Antibody variants against the Fe-S cluster assembly protein IscA

Target, the iron-binding protein IscA from Pseudonocardiaceae: MLALTETAAEAISNILETNEMPEGSGLRIAATPNMAEEGLELSVAPNPAADDTVLEGGGAVIFLEPMAASALDDKVLDVERIPENESDGSGDEYRFAITPQSELQG

Starting antibody Fv, with VH and VL each numbered sequentially: VH: EVQLVQSGAEVKKPGESLKISCKGSGYTFTSNSIGWVRQMPGKGLEWMGIIDFLFSTKRYSPSFQGQVTISADKSITTAYLQWSSLKASDTAMYYCAREPLLGDGSGFDLWGQGTLVTVSS VL: DIVMTQTPLSSPVTLGQPASISCRSSQSLVSSYGKNYLSWLQQRPGQPPRLLIYEASNRFSGVPDRFSGSGAGTDFTLKISRVEAEDVGVYYCMQDYQRPYTFGGGTKVEIK

All structures, and the effect of every change, are computed predictions rather than measurements.

1. VH S56 only grazes target T18. What follows from VH S56L? Prediction: Computed binding drops sharply. The leucine finds no lasting contact, the antibody shifts, and VH F55 leaves target Y94 and F96. The original arrangement may lack room for a leucine.

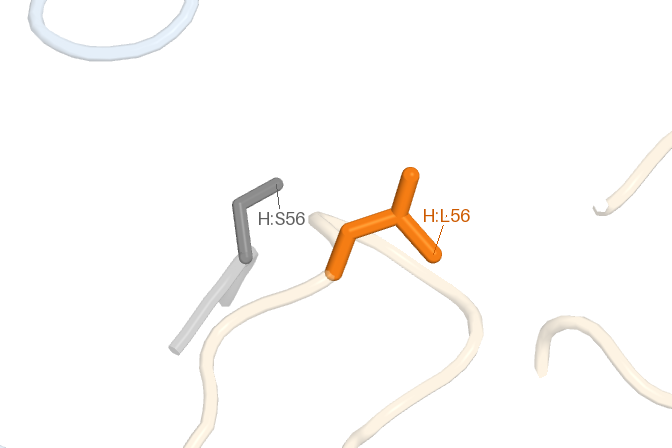
VH S56L, with the old binder overlaid on the new pose (old side chain gray, new orange; target residues, elsewhere blue, are too distant to draw). These views use one predicted model apiece and draw its polar contacts as dashes; the text goes by what most predictions agree on, which may be fewer bonds.

2. VL R99 forms a salt bridge with target E93, packs against I82 and E84, and makes backbone hydrogen bonds with P83 and N85. How does VL R99A fare? Prediction: Computed binding goes down. Alanine keeps the backbone bonds and the E84 contact, so losing the salt bridge and I82 packing probably explains the cost.

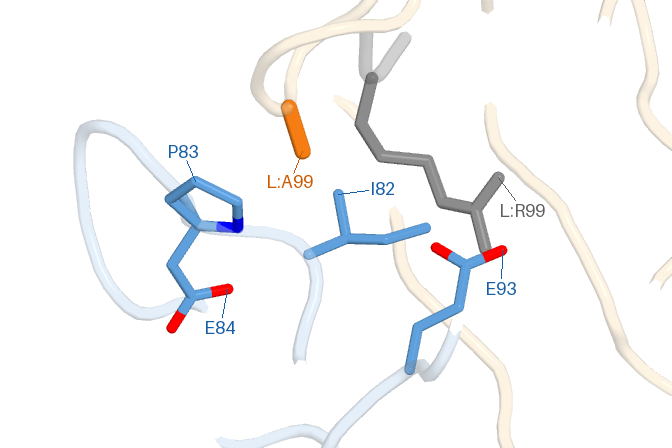
VL R99A beside target I82, P83, E84 and E93.

3. VH F55 rests against target I15, Y94 and F96. What if VH F55Y accompanies VL R99A? Prediction: Computed binding falls below that of the working design, still the starting antibody. Tyrosine keeps target I15 and Y94 but misses F96, and alanine again lacks the salt bridge. Since VL R99A is unfavorable alone, tyrosine's share is unclear.

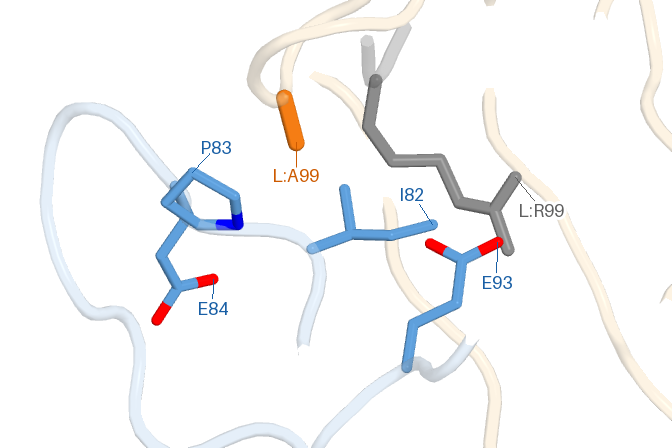
VL R99A in this pair, with target I82, P83, E84 and E93.

4. VH L54 touches target I15, L27 and L42, next to the patch under VH F55. What does VH L54Y/F55D do? Prediction: The pair is expected to be severely damaging. Tyrosine retains target I15 and L42, but aspartate merely brushes N19. A charge may be poorly suited to this hydrophobic patch, though either change could be responsible.

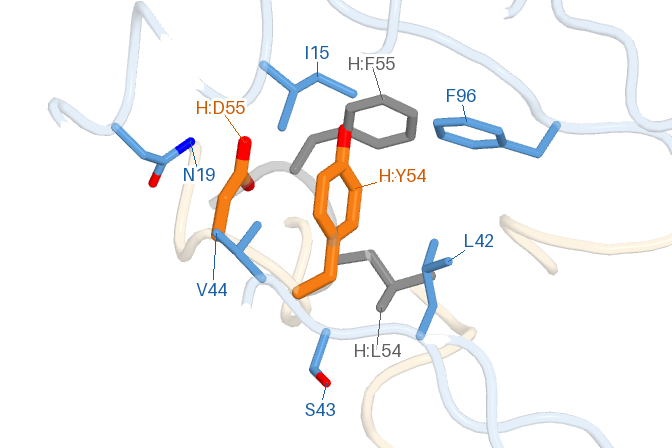
VH L54Y/F55D, with the old binder overlaid on the new pose, near target I15, N19, L42 and F96.

5. VH T28 hydrogen-bonds to target E41, while VL Y97 touches target P83 and bonds through its backbone to R95. What comes of VH T28Y with VL Y97M? Prediction: The pair is predicted to be tolerated, without benefit, and is not kept. The new tyrosine lies against target E41 and S43, and methionine skims I82 and P83. New bonds elsewhere may offset those lost.

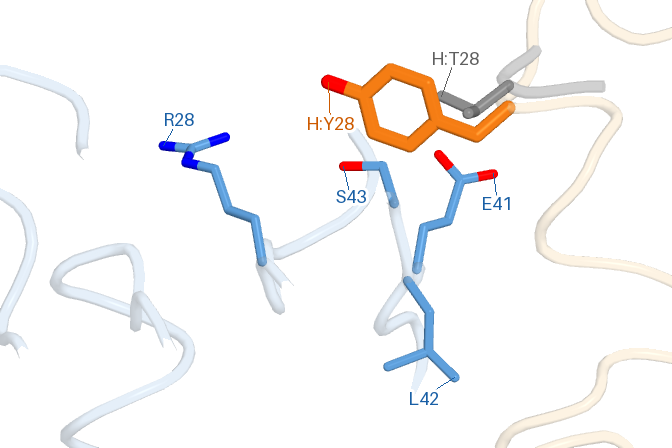
VH T28Y near target R28, E41, L42 and S43.

6. VH G26 has no stable partner, while VH S31 touches target L42 and bonds to its backbone. How does VH G26M/S31F compare? Prediction: Computed binding declines. Methionine stays unengaged, and phenylalanine covers target L42, S43 and V44. That packing may not repay the lost hydrogen bonds of serine and nearby VH T28.

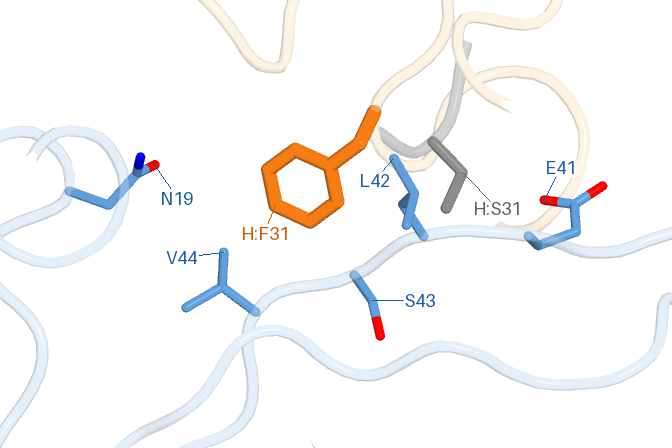
VH S31F near target E41, L42, S43 and V44.

7. VH L102 nestles among target L40, L42, F96 and I98, sharing F96 with VH F55. What happens with VH F55I/L102T? Prediction: Computed binding goes far down, and no reliable placement emerges. Smaller side chains, one of them polar, plausibly fill this hydrophobic surface poorly.

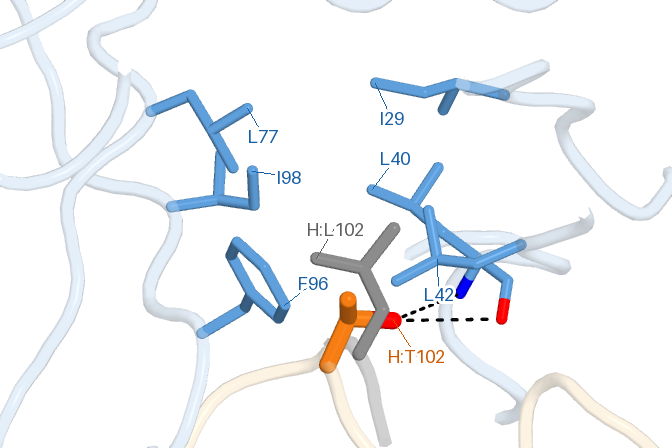
VH L102T with target L40, L42, F96 and I98.

8. VL R99 pairs its charge with target E93. What is the effect of VL R99M, long but neutral? Prediction: The change is expected to be highly damaging, and the complex cannot be modelled confidently. Losing the charge probably matters, but does not explain why methionine fares worse than alanine.

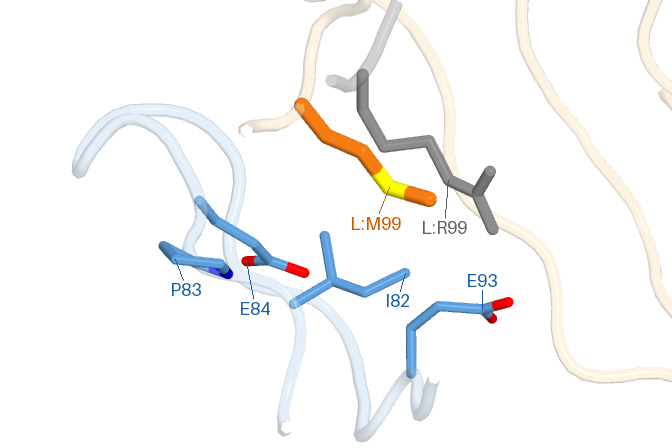
VL R99M with target I82, P83, E84 and E93.

9. VL F60, in CDR-L2, makes no persistent target contact. What results from VL F60Y/R99M, which also replaces the arginine facing target E93? Prediction: Computed binding falls steeply, again with an uncertain pose. The tyrosine apparently cannot compensate for the methionine.

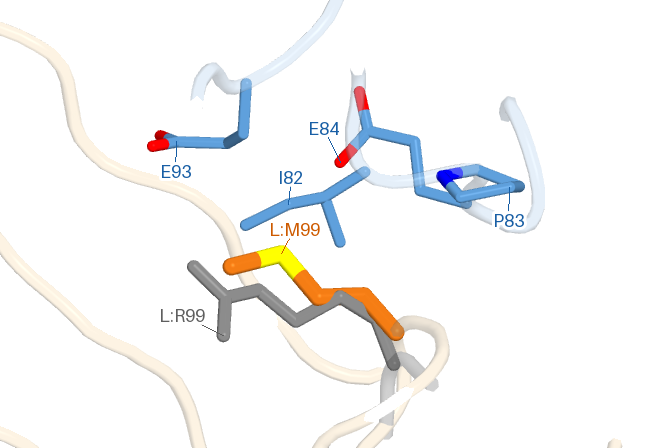
VL R99M in this pair, with target I82, P83, E84 and E93.

10. VH F55 contacts target I15, Y94 and F96. VL Y33 hydrogen-bonds to target D78 and also touches E80, A97 and T99. How does VH F55Q with VL Y33R fare? Prediction: Computed binding goes up, and this becomes the working design. Glutamine packs against target I15, E93 and Y94 and bonds to the Y94 backbone, while arginine forms a salt bridge with D78 and touches E80. Either new polar interaction could help; this round does not separate them.

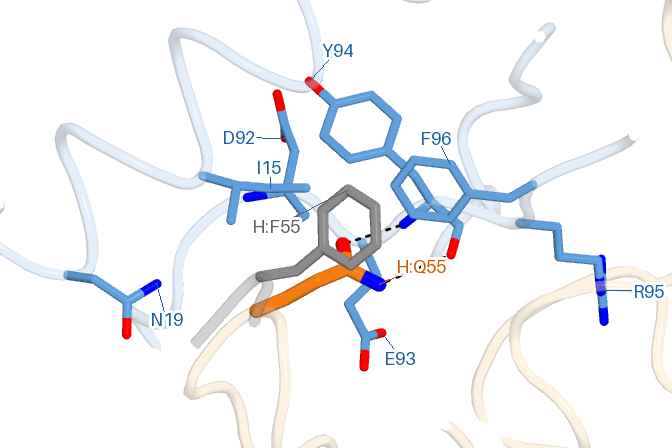
VH F55Q among target I15, N19, E93, Y94 and F96.

11. VH T28 now rests against target E41 without a hydrogen bond. What does VH T28S do? Prediction: The change is predicted to be advantageous and is kept. Serine bonds to target E41, and VH T30 gains a bond to the target L42 backbone. Removing the methyl group may let the hydroxyl and its loop settle more favorably.

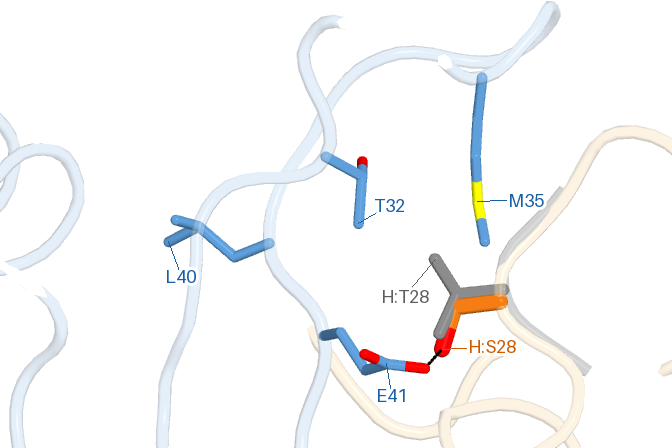
VH T28S near target T32, M35, L40 and E41.

12. VH S31 bonds to the backbone of target L42, and VH S56 now bonds to target N19. What follows from VH S31F/S56N? Prediction: There is a large drop in computed binding. Phenylalanine holds no contact, asparagine lies against target T18, and contacts with target A36 and E37 are lost. Both sites may favor small side chains that disturb their loops little.

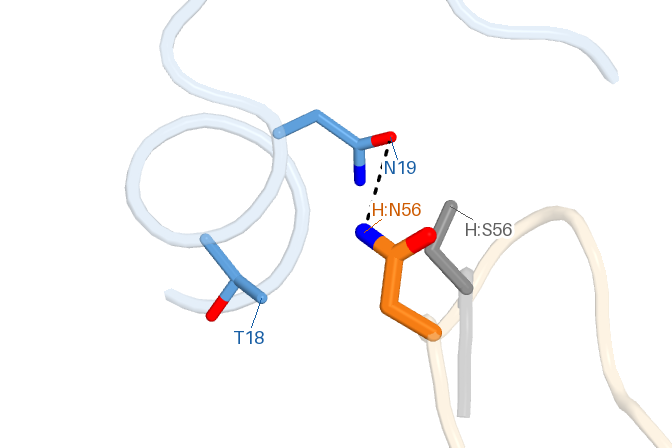
VH S56N beside target T18 and N19.

13. VH D52 sits near the similarly charged target E93, and VH F53 has no regular target partner. How does VH D52N/F53L compare? Prediction: Computed binding rises, and both changes join the working design. Asparagine lightly touches target E93, leucine stays unengaged, and VH Q55 gains bonds to target N19 and D92. Relief of charge repulsion is a likely reason, although leucine could contribute indirectly.

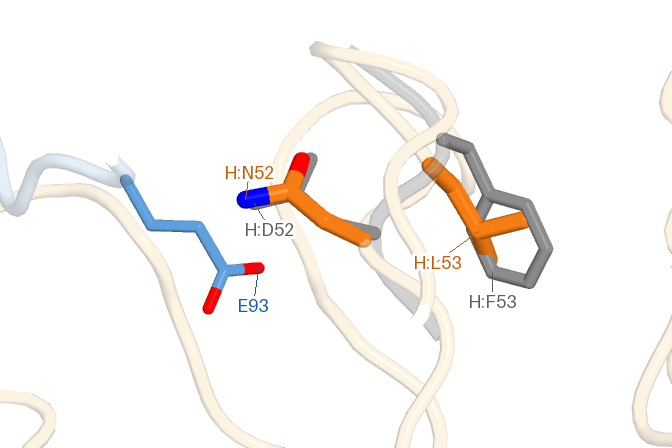
VH D52N/F53L with target E93.

14. VL R33 forms a salt bridge with target D78 and bonds to the V79 backbone. VL Y37 bonds to target E80 and leans on R95. What comes of VL R33H/Y37R? Prediction: Computed binding holds about level, and the working design stands. Histidine hydrogen-bonds to target D78, V79 and E80, perhaps balancing the lost salt bridge and the new arginine's proximity to positive target R95.

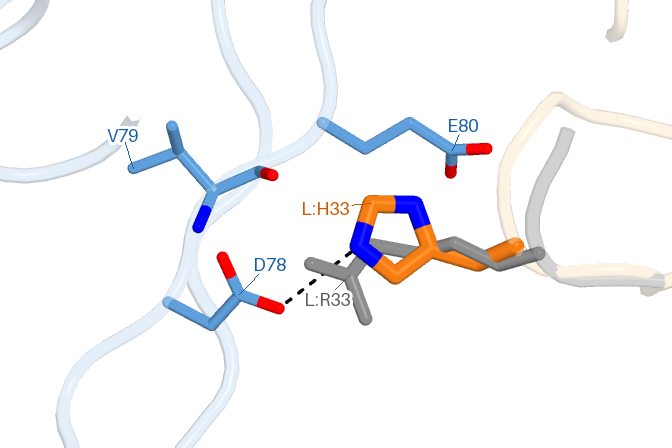
VL R33H beside target D78, V79 and E80.

15. With the same residues facing target D78, E80 and R95, what about VL R33F/Y37R? Prediction: This pair is predicted to be tolerated, with no gain, and is set aside. Phenylalanine spreads over target D78, V79, E80 and A97, while arginine again meets R95. Packing may substitute for the salt bridge.

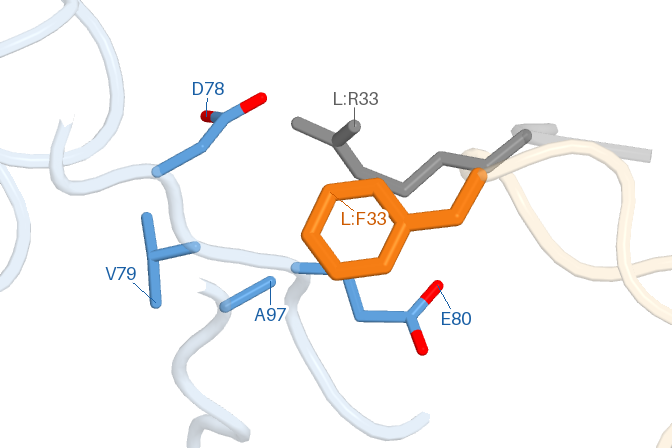
VL R33F beside target D78, V79, E80 and A97.

16. VH S56 now just brushes target N19, and VL Y101 hydrogen-bonds to target R95. What happens with VH S56D and VL Y101Q? Prediction: Computed binding is essentially unchanged, and neither is kept. Aspartate remains at the fringe of target N19 and glutamine has no lasting contact, suggesting that the tyrosine's bond is dispensable.

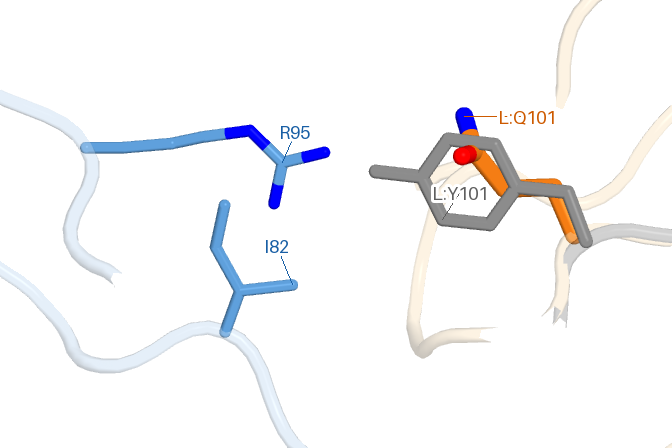
VL Y101Q near target I82 and R95.

17. VH S31 bonds to the target L42 backbone, and VL R99 pairs with target E93. How does VH S31P with VL R99W fare? Prediction: The combination is expected to be damaging. Proline cannot donate serine's hydrogen bond. Tryptophan keeps the backbone bonds and touches target I82, E84 and E93, but forms no salt bridge. Either loss could account for the decline.

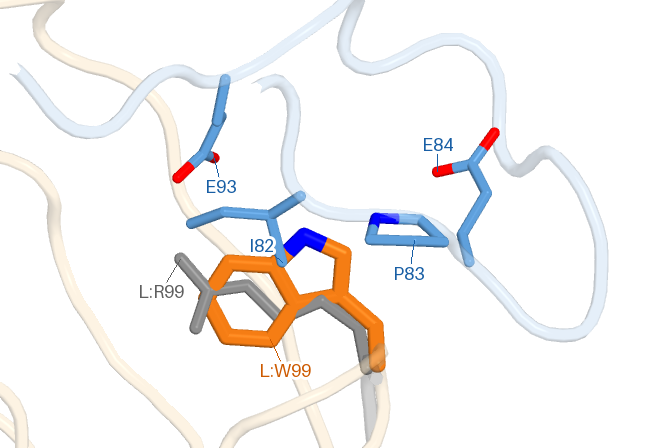
VL R99W with target I82, P83, E84 and E93.

The best design overall is that of round 13, carrying VH T28S/D52N/F53L/F55Q and VL Y33R. Its computed binding is far above that of the start, and its interface is modelled with confidence.

Its sequence: VH: EVQLVQSGAEVKKPGESLKISCKGSGYSFTSNSIGWVRQMPGKGLEWMGIINLLQSTKRYSPSFQGQVTISADKSITTAYLQWSSLKASDTAMYYCAREPLLGDGSGFDLWGQGTLVTVSS VL: DIVMTQTPLSSPVTLGQPASISCRSSQSLVSSRGKNYLSWLQQRPGQPPRLLIYEASNRFSGVPDRFSGSGAGTDFTLKISRVEAEDVGVYYCMQDYQRPYTFGGGTKVEIK

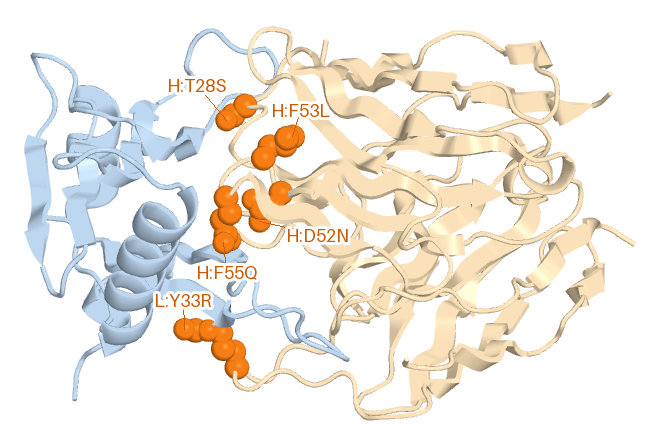
The final complex, with the target pale blue, the antibody pale orange and side chains that differ from the start as orange spheres.

The predictions favor a binder that complements this target's acidic surface. Arginine at VL 99, facing target E93, has the clearest support, and VH R59 engages the same loop. Neutral asparagine at VH 52 is favored when paired with VH L53. VL R33 suits target D78, though histidine or phenylalanine serves comparably alongside VL Y37R.

The favored design also covers the hydrophobic patch of target L27, L42, F96 and I98 with VH L54 and L102. Around it, serines at VH 28 and 31 bond to target E41 and the L42 backbone, and VH Q55 reaches the backbone of target D92 and Y94.

The predictions argue against replacing VL R99 or placing leucine at VH 56. Less directly, since these appear only in pairs, they disfavor phenylalanine or proline at VH 31, as well as VH L54Y/F55D and VH F55I/L102T on the hydrophobic patch.